The target was the 2Fe-2S ferredoxin-type domain of phthalate dioxygenase reductase from Burkholderia cepacia.

Target sequence: FTVRLSRSGTSFEIPANRSILEVLRDANVRVPSSCESGTCGSCKTALCSGEADHRDMVLRDDEKGTQIMVCVSRAKSAELVLDL

Starting antibody Fv, with heavy and light chains each numbered sequentially: VH: QVQLVESGGGVVRPGRSLRLSCAASGFTFSDYSMNWVRQAPGKGLEWVAYILSNGKLKYYRDSVKGRFTISRDDSKNTLYLQMNSLRTEDTAVYYCAREDKKKIRRYLSQYTLGVWGLGTTVTVSS VL: DIVMTQSPLSLSVTPGEPASISCRSSQSLLASTGLNYLDWYLQKPGHSPQLLIYLASYRDSGVPDRFSGSGSGTEYTLKISRVEAEDVGVYYCMQKMDWPLTFGQGTKLEIK

Backbone model:
């Protein structure tokens, strides 16, 4: 799936064996993260567009439409747009 | 052929409204984010507004926030700019521009204003 | 807003001679990805703008190789190695590092 950064206008291909966070960090995109397990909330990122496949243990149901844990979660749609 | 054609320009007094349209053809409109860019007579280019391909993210220049609304109707292949409370400084030729994706390297792409319309003229004068 | 400043604002060139247009930004346009978020556009007389160069140095499809772009950070240059009559128009740099997108004032290129 593809991740687009809304502020910088850059997009990334996220392969099946890598997290969003790993791809962004390899490209030197700054993303907050302290635990990377999806349990602490530190990789919570605003989701501007797309349907997330939520795999975290942190987000409430009312957050899942507008937030994603980039350390663990993936996409149900072909593209996600993040507020980065 | 890929084409963008603007319409809806005209001469209006300050405080009035206009709705601009941009008709797209020759490509799958719903796959592309779109922009409005304007040019005052004898002046340079000025970006006005942006809308994401799925319509859920919009940006505006500060001088038009609250007055202008960008929107799209993918069933009609048409981009819109609703312009309310028009001012003399809004006088310009208005272009729609398609955002084009450029692949830079294996995993990374970036976006440009690759396709431009013909422009439609808006004149706001008393 | 990121302010883009072009120089010169007007340029008159003898056909076959080189031309150089500068663009400065009020903030760095060098992203963490190593890309420079600056594009160049040409508006020929009576026409809509057209993309020439993207990300400081990449030529768009169909753009002649006499056009070249360079620079990084806050300073960027567009060069035309040998100016032709068809190159007449107004050249704009645009930053896409941050919203709002902003253009330089334009540089008008004329044939002497």

All structures and binding effects described here were computed, and it would take experiments to confirm them.

The first variant, heavy L52M, was predicted to impair binding. It replaced a branched leucine in CDR-H2 with a more flexible methionine. Neither the starting design nor the variant could be placed reliably on the target, so no contact explained the result, and the starting design remained the parent.

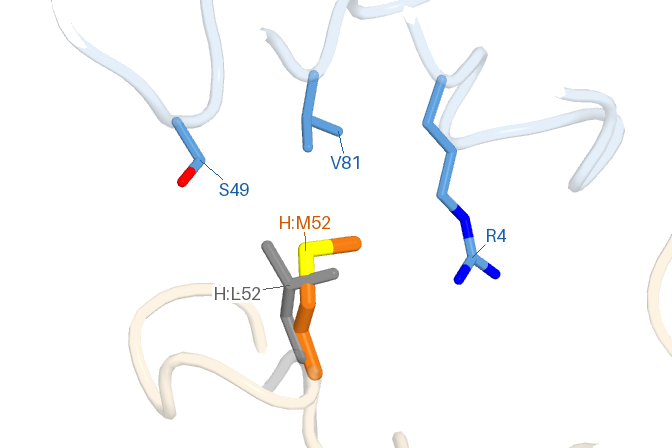
Heavy L52M with target R4, S49 and V81, showing the old side chain in gray, the new one in orange and target residues in blue. Each close-up shows one of several predicted models, with close polar atoms joined by dashes; the description keeps to bonds found in a majority of the models.

With heavy S33E, heavy Y59D and light T33M together, computed binding went down. The substitutions added negative charge to CDR-H1 and CDR-H2 and a longer hydrophobic side chain to CDR-L1. The binding mode was still uncertain, and the loss could not be assigned to any one of them.

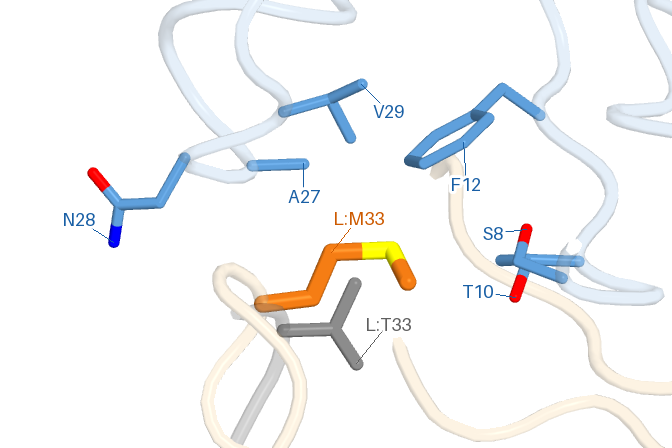
Light T33M with target S8, T10, F12, A27, N28 and V29.

The combination of heavy Y111E, light Y37N and light D98Y was expected to be a weaker binder. It took aromatic rings out of CDR-H3 and CDR-L1 and put one into CDR-L3, again without yielding an interface that could be interpreted.

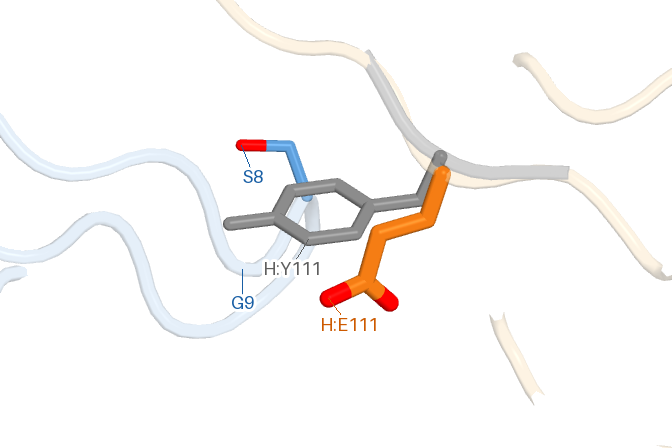
Heavy Y111E with target S8 and G9, the old binder laid onto the new pose.

Heavy S109L lowered predicted affinity. A small polar residue in CDR-H3 became a larger hydrophobic one, but the modelled complex was too uncertain to show why that hurt.

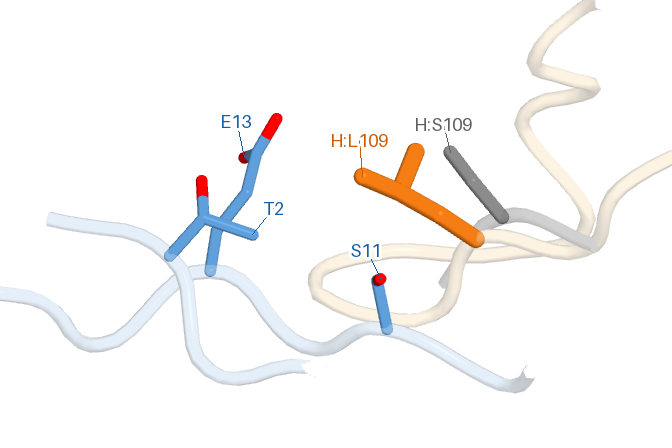
Heavy S109L with target T2, S11 and E13.

Heavy K101Y left computed binding about the same. Trading a positive charge for an aromatic ring in CDR-H3 did not settle the antibody's position on the target, and lysine was kept.

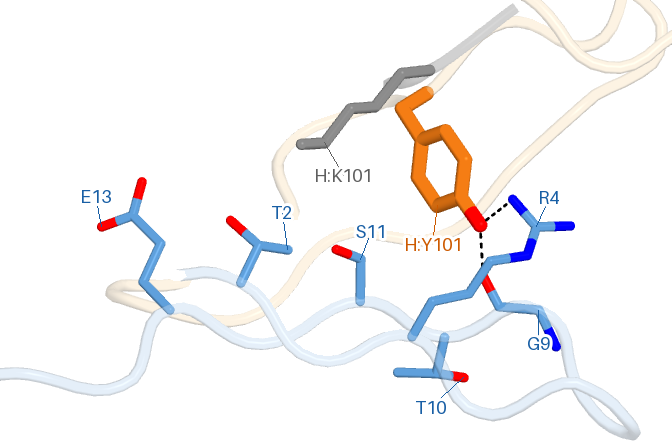
Heavy K101Y with target T2, R4, G9, T10, S11 and E13.

Heavy N54D was predicted to improve binding, and this variant became the parent. The antibody now adopted a credible pose, in which heavy D54 of CDR-H2 formed a hydrogen bond with target S49. Aspartate is nearly the same size as asparagine, but its charged carboxylate is a stronger acceptor than the neutral amide, which may have suited the serine. The previous parent offered no reliable contacts for comparison.

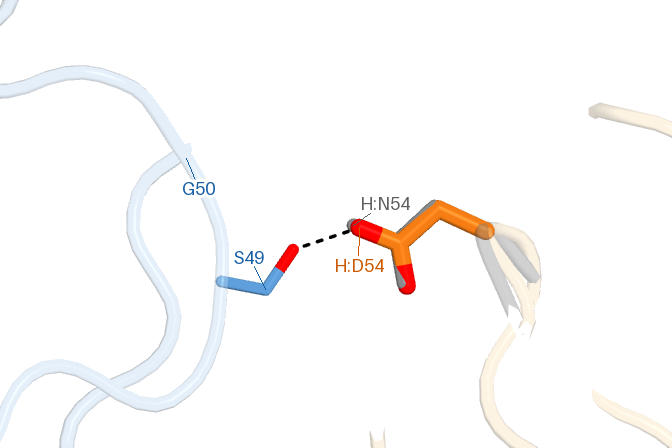
Heavy N54D with target S49 and G50.

Heavy Y107R made little difference to predicted affinity and was not retained. Both tyrosine and arginine at this CDR-H3 position lay against target E13 and formed a backbone-to-backbone hydrogen bond with it, and arginine also reached target P15. Gains elsewhere included a hydrogen bond from heavy Y59 to target S6, while heavy L108 lost contact with target T10. The position probably tolerated the swap because its hydrogen bond came from the main chain.

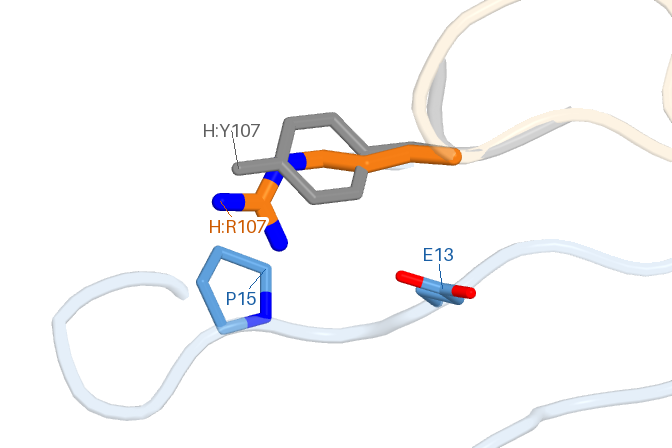
Heavy Y107R with target E13 and P15.

With heavy K102I, computed binding was essentially unchanged, and the parent was kept. Neither side chain at this CDR-H3 position engaged the target consistently, which would explain why losing the charge mattered little. Some contacts formed and others broke elsewhere, with no net benefit.

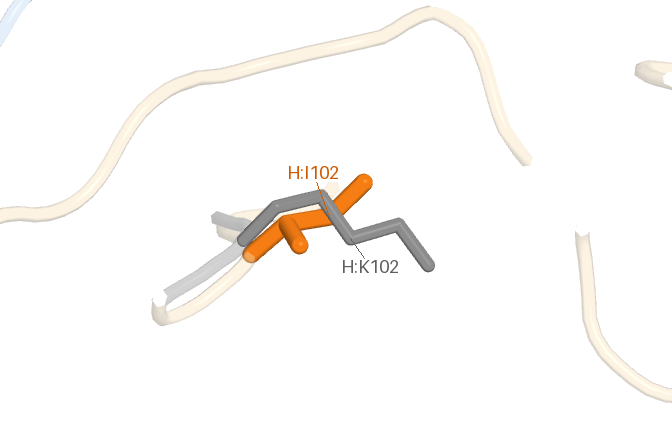
Heavy K102I, with no target residue close enough to be drawn.

A variant carrying heavy K56R, Y107R and L108I was expected to bind about as well as the parent and did not replace it. Heavy R107 kept the main-chain bond to target E13 and added a salt bridge with it. Heavy I108 rested on target F12 but gave up the contact that leucine had made with target T10. Heavy R56, like the lysine before it, only grazed the target loop around C48 and S49, and heavy L52 came away from target V81. Gains and losses may have cancelled, so a new salt bridge was no guarantee of a better design.

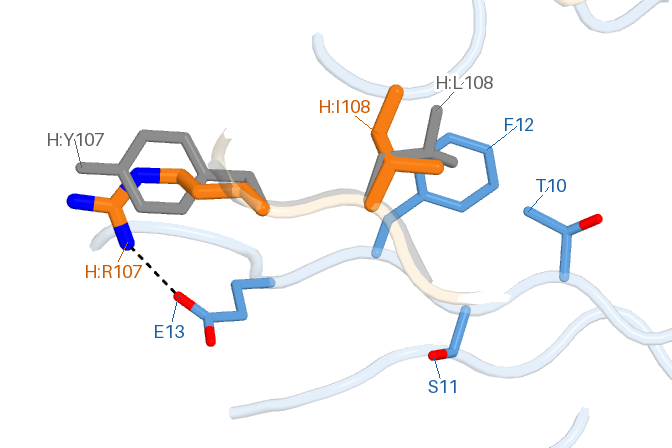
Heavy Y107R and L108I with target T10, S11, F12 and E13.

Predicted affinity was far lower with heavy L52F, D54L and Y107N, and the antibody no longer had a well-defined position on the target. In the parent, these residues had contacted target V81, S49 and E13, respectively. A leucine side chain cannot reproduce the hydrogen bond of heavy D54, which made that substitution a plausible cause, but the bulkier phenylalanine or the smaller asparagine could also have contributed.

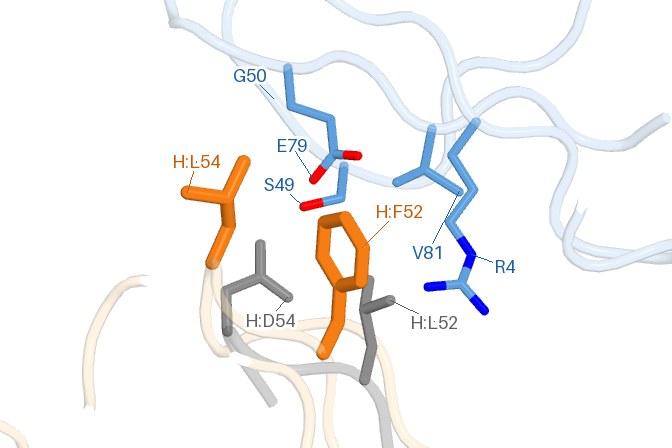
Heavy L52F and D54L with target R4, S49, G50, E79 and V81.

Heavy L108Q probably lowered computed binding, although the result was not clear-cut, and leucine stayed. Leucine had leaned on target T10 and F12, whereas glutamine kept the F12 contact and hydrogen-bonded to T10. Its CDR-H3 neighbours also gained contacts with that threonine, but light Y37 lost its hydrogen bond to it. A polar amide may have been a poorer partner for the phenylalanine ring, with the new hydrogen bonding partly just replacing the old.

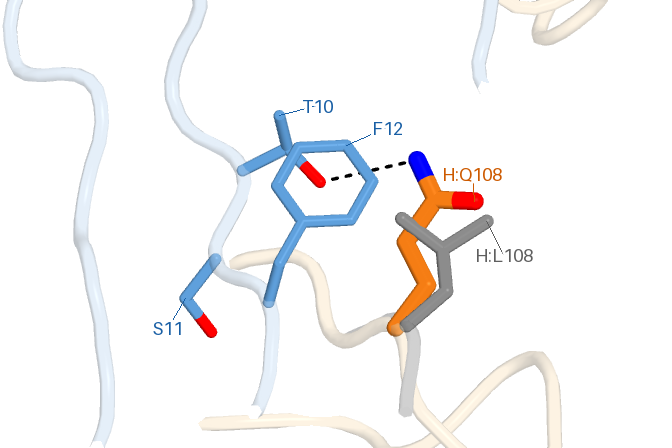
Heavy L108Q with target T10, S11 and F12.

The variant with heavy Y107R, heavy L108I and light S32G was expected to be a stronger binder, and all three substitutions passed into the new parent. Heavy R107 preserved the interactions with target E13 and extended to target P15, while heavy I108 contacted target F12 and no longer T10. In CDR-L1, light S32 had sat against target N28 and bonded to its backbone, and glycine now bonded to that residue through its own backbone. Light T33 also met target F12, and light W99 met target R7.

Removing the serine side chain may have let CDR-L1 settle more favorably. However, the earlier variant with the same CDR-H3 pair had also carried heavy K56R, so comparing the two did not isolate the glycine.

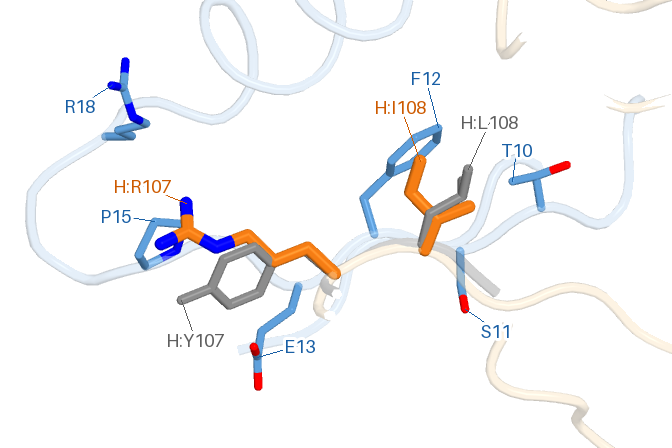
Heavy Y107R and L108I with target T10, S11, F12, E13, P15 and R18.

Light M97Y had no appreciable effect on predicted affinity and was not carried forward. Methionine in CDR-L3 had only brushed target R7 and S8, and tyrosine brushed R7 alone. Light T33 shifted from target F12 to A27. The substituted position seemed too peripheral for an aromatic ring to add much.

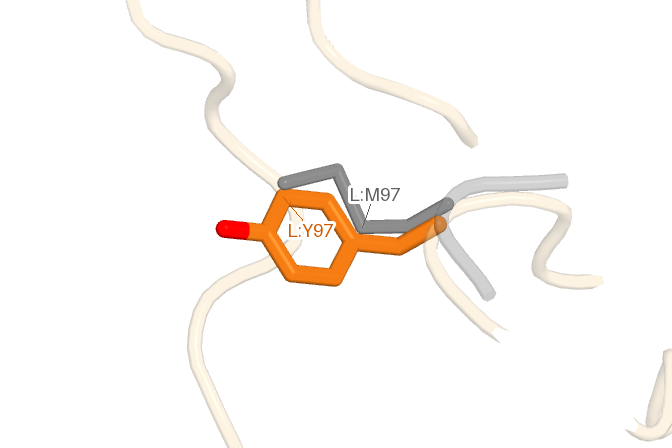
Light M97Y, with no target residue near enough to be drawn.

Heavy I108M was expected to hurt binding, so isoleucine remained. Methionine touched target T10 as well as F12, and gains elsewhere included a salt bridge between heavy R106 and target E13, although light Y37 lost contact with target S8. These contacts did not readily explain the decline. Taken with the glutamine result, it suggested that the site preferred a branched hydrophobic residue to a more flexible chain, which costs more to hold in place.

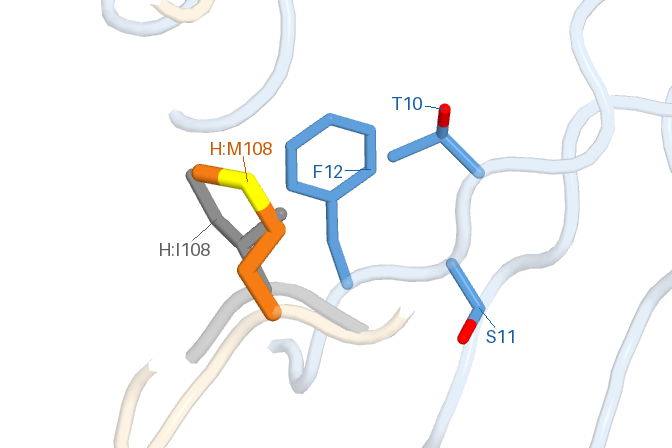
Heavy I108M with target T10, S11 and F12.

Computed binding went down with heavy K101T, which was dropped. Lysine had made glancing contact with target T2 and S11, whereas threonine made no lasting contact. Heavy R107 also slipped off target P15, and light T33 off target F12. Since tyrosine had been neutral here in the starting design, side-chain length may have mattered more than charge, perhaps by supporting the shape of CDR-H3.

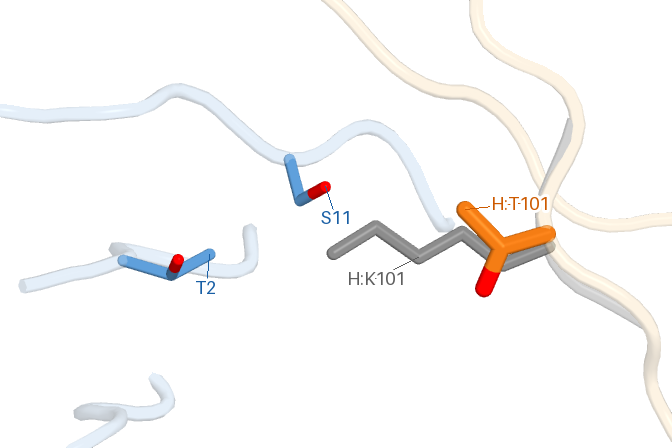
Heavy K101T with target T2 and S11.

Heavy S53Y raised predicted affinity and was adopted into the parent. Serine at this CDR-H2 position had made no persistent contact, but tyrosine formed a hydrogen bond with target E79. Both residues carry a hydroxyl, and the ring probably held it far enough out to reach the glutamate. Light W99 also gained a hydrogen bond to the backbone of target R7.

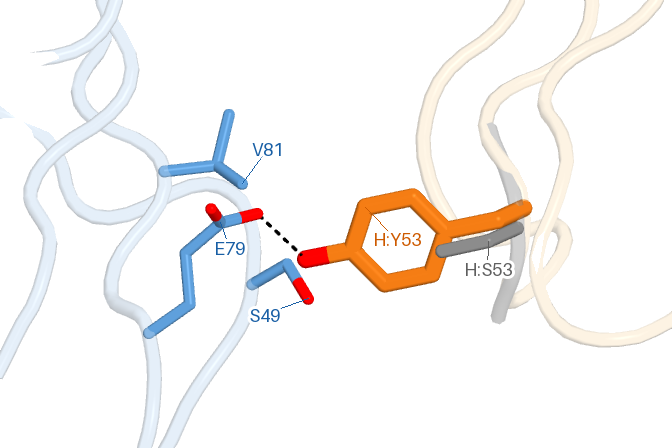
Heavy S53Y with target S49, E79 and V81.

Heavy D54N, R107Y and Q110Y together were predicted to impair binding severely, and none was kept. The first two restored starting residues: heavy N54 still bonded to target S49, and heavy Y107 held on to target E13 but lost P15. Heavy Q110 had hydrogen-bonded to the backbone of target S8 and G9, a stretch that tyrosine merely skimmed. Heavy Y50 and Y59 also lost their hydrogen bonds to target R4 and S6, respectively, despite new packing by heavy L52 and Y53. The loss of these polar contacts was a plausible cause, but the effects of the three substitutions could not be separated.

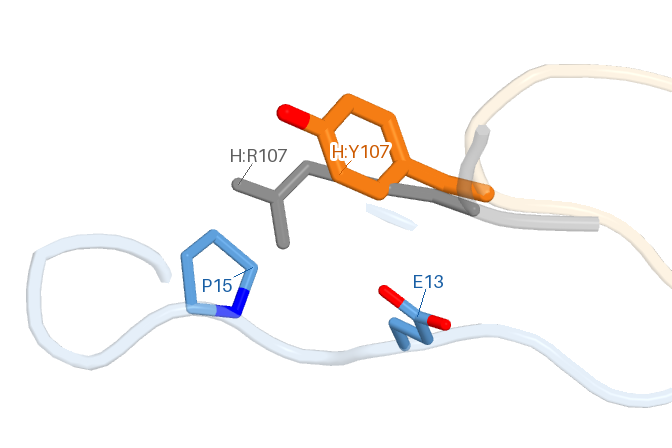
Heavy R107Y with target E13 and P15.

With heavy K56R alone, predicted affinity was lower, and the parent stood. Lysine had lightly touched target C48, and arginine spread similarly faint contact over target C48, S49 and G50. Heavy Y53 and Q110 gained contacts, but heavy L52 left target V81, and the hydrogen bonds from heavy Y59 to target S6 and from light W99 to the backbone of target R7 broke. The V81 contact disappeared in both variants containing heavy R56, suggesting that the larger guanidinium group disturbed CDR-H2. It may therefore have masked a benefit from heavy Y107R and L108I when it accompanied them.

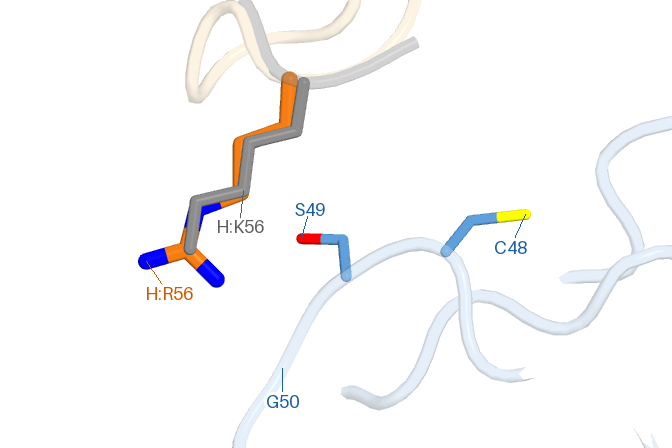
Heavy K56R with target C48, S49 and G50.

The best design overall carried heavy S53Y, N54D, Y107R and L108I, together with light S32G. It was expected to be a far stronger binder than the starting design, and its interface was predicted with moderate confidence.

Final sequence: VH: QVQLVESGGGVVRPGRSLRLSCAASGFTFSDYSMNWVRQAPGKGLEWVAYILYDGKLKYYRDSVKGRFTISRDDSKNTLYLQMNSLRTEDTAVYYCAREDKKKIRRRISQYTLGVWGLGTTVTVSS VL: DIVMTQSPLSLSVTPGEPASISCRSSQSLLAGTGLNYLDWYLQKPGHSPQLLIYLASYRDSGVPDRFSGSGSGTEYTLKISRVEAEDVGVYYCMQKMDWPLTFGQGTKLEIK

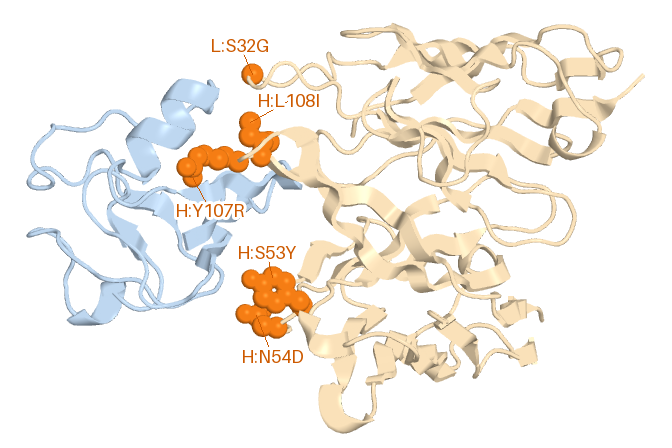
The whole final complex, with the target in pale blue, the binder in pale orange and the side chains that differ from the start as orange spheres.

The predictions favored a binder that laid CDR-H3 along the target strand from G9 to E13, with main-chain hydrogen bonds from heavy S109 to target S11 and from heavy R107 to target E13. Arginine and tyrosine both served at heavy 107, while heavy 108 did best with isoleucine or leucine against target F12. Heavy Q110 supplied an amide for the backbone of target S8 and G9, and heavy Y111 an aromatic ring against target R4, G9 and S11.

In CDR-H2, the clearest predicted gains came from a carboxylate at heavy 54 for target S49 and a tyrosine at heavy 53 for target E79. Around them, heavy L52 covered target V81 and heavy Y59 bonded to target S6, while target R4 was held by a hydrogen bond with heavy Y50 and a salt bridge with heavy E99 of CDR-H3. The light chain completed the site, with light G32 at target N28, light T33 at target F12, light Y37 at target S8 and T10, and light W99 at target S6 and R7.

The predictions disfavored methionine and probably glutamine at heavy 108, threonine at heavy 101 and arginine at heavy 56, as well as methionine at heavy 52 and leucine at heavy 109 in the starting design. Both combinations that removed heavy D54 fared far worse, although each carried other substitutions. Overall, computed binding benefited from polar groups that reached a partner while leaving the existing interface intact, and extra contacts seldom helped when they displaced established ones.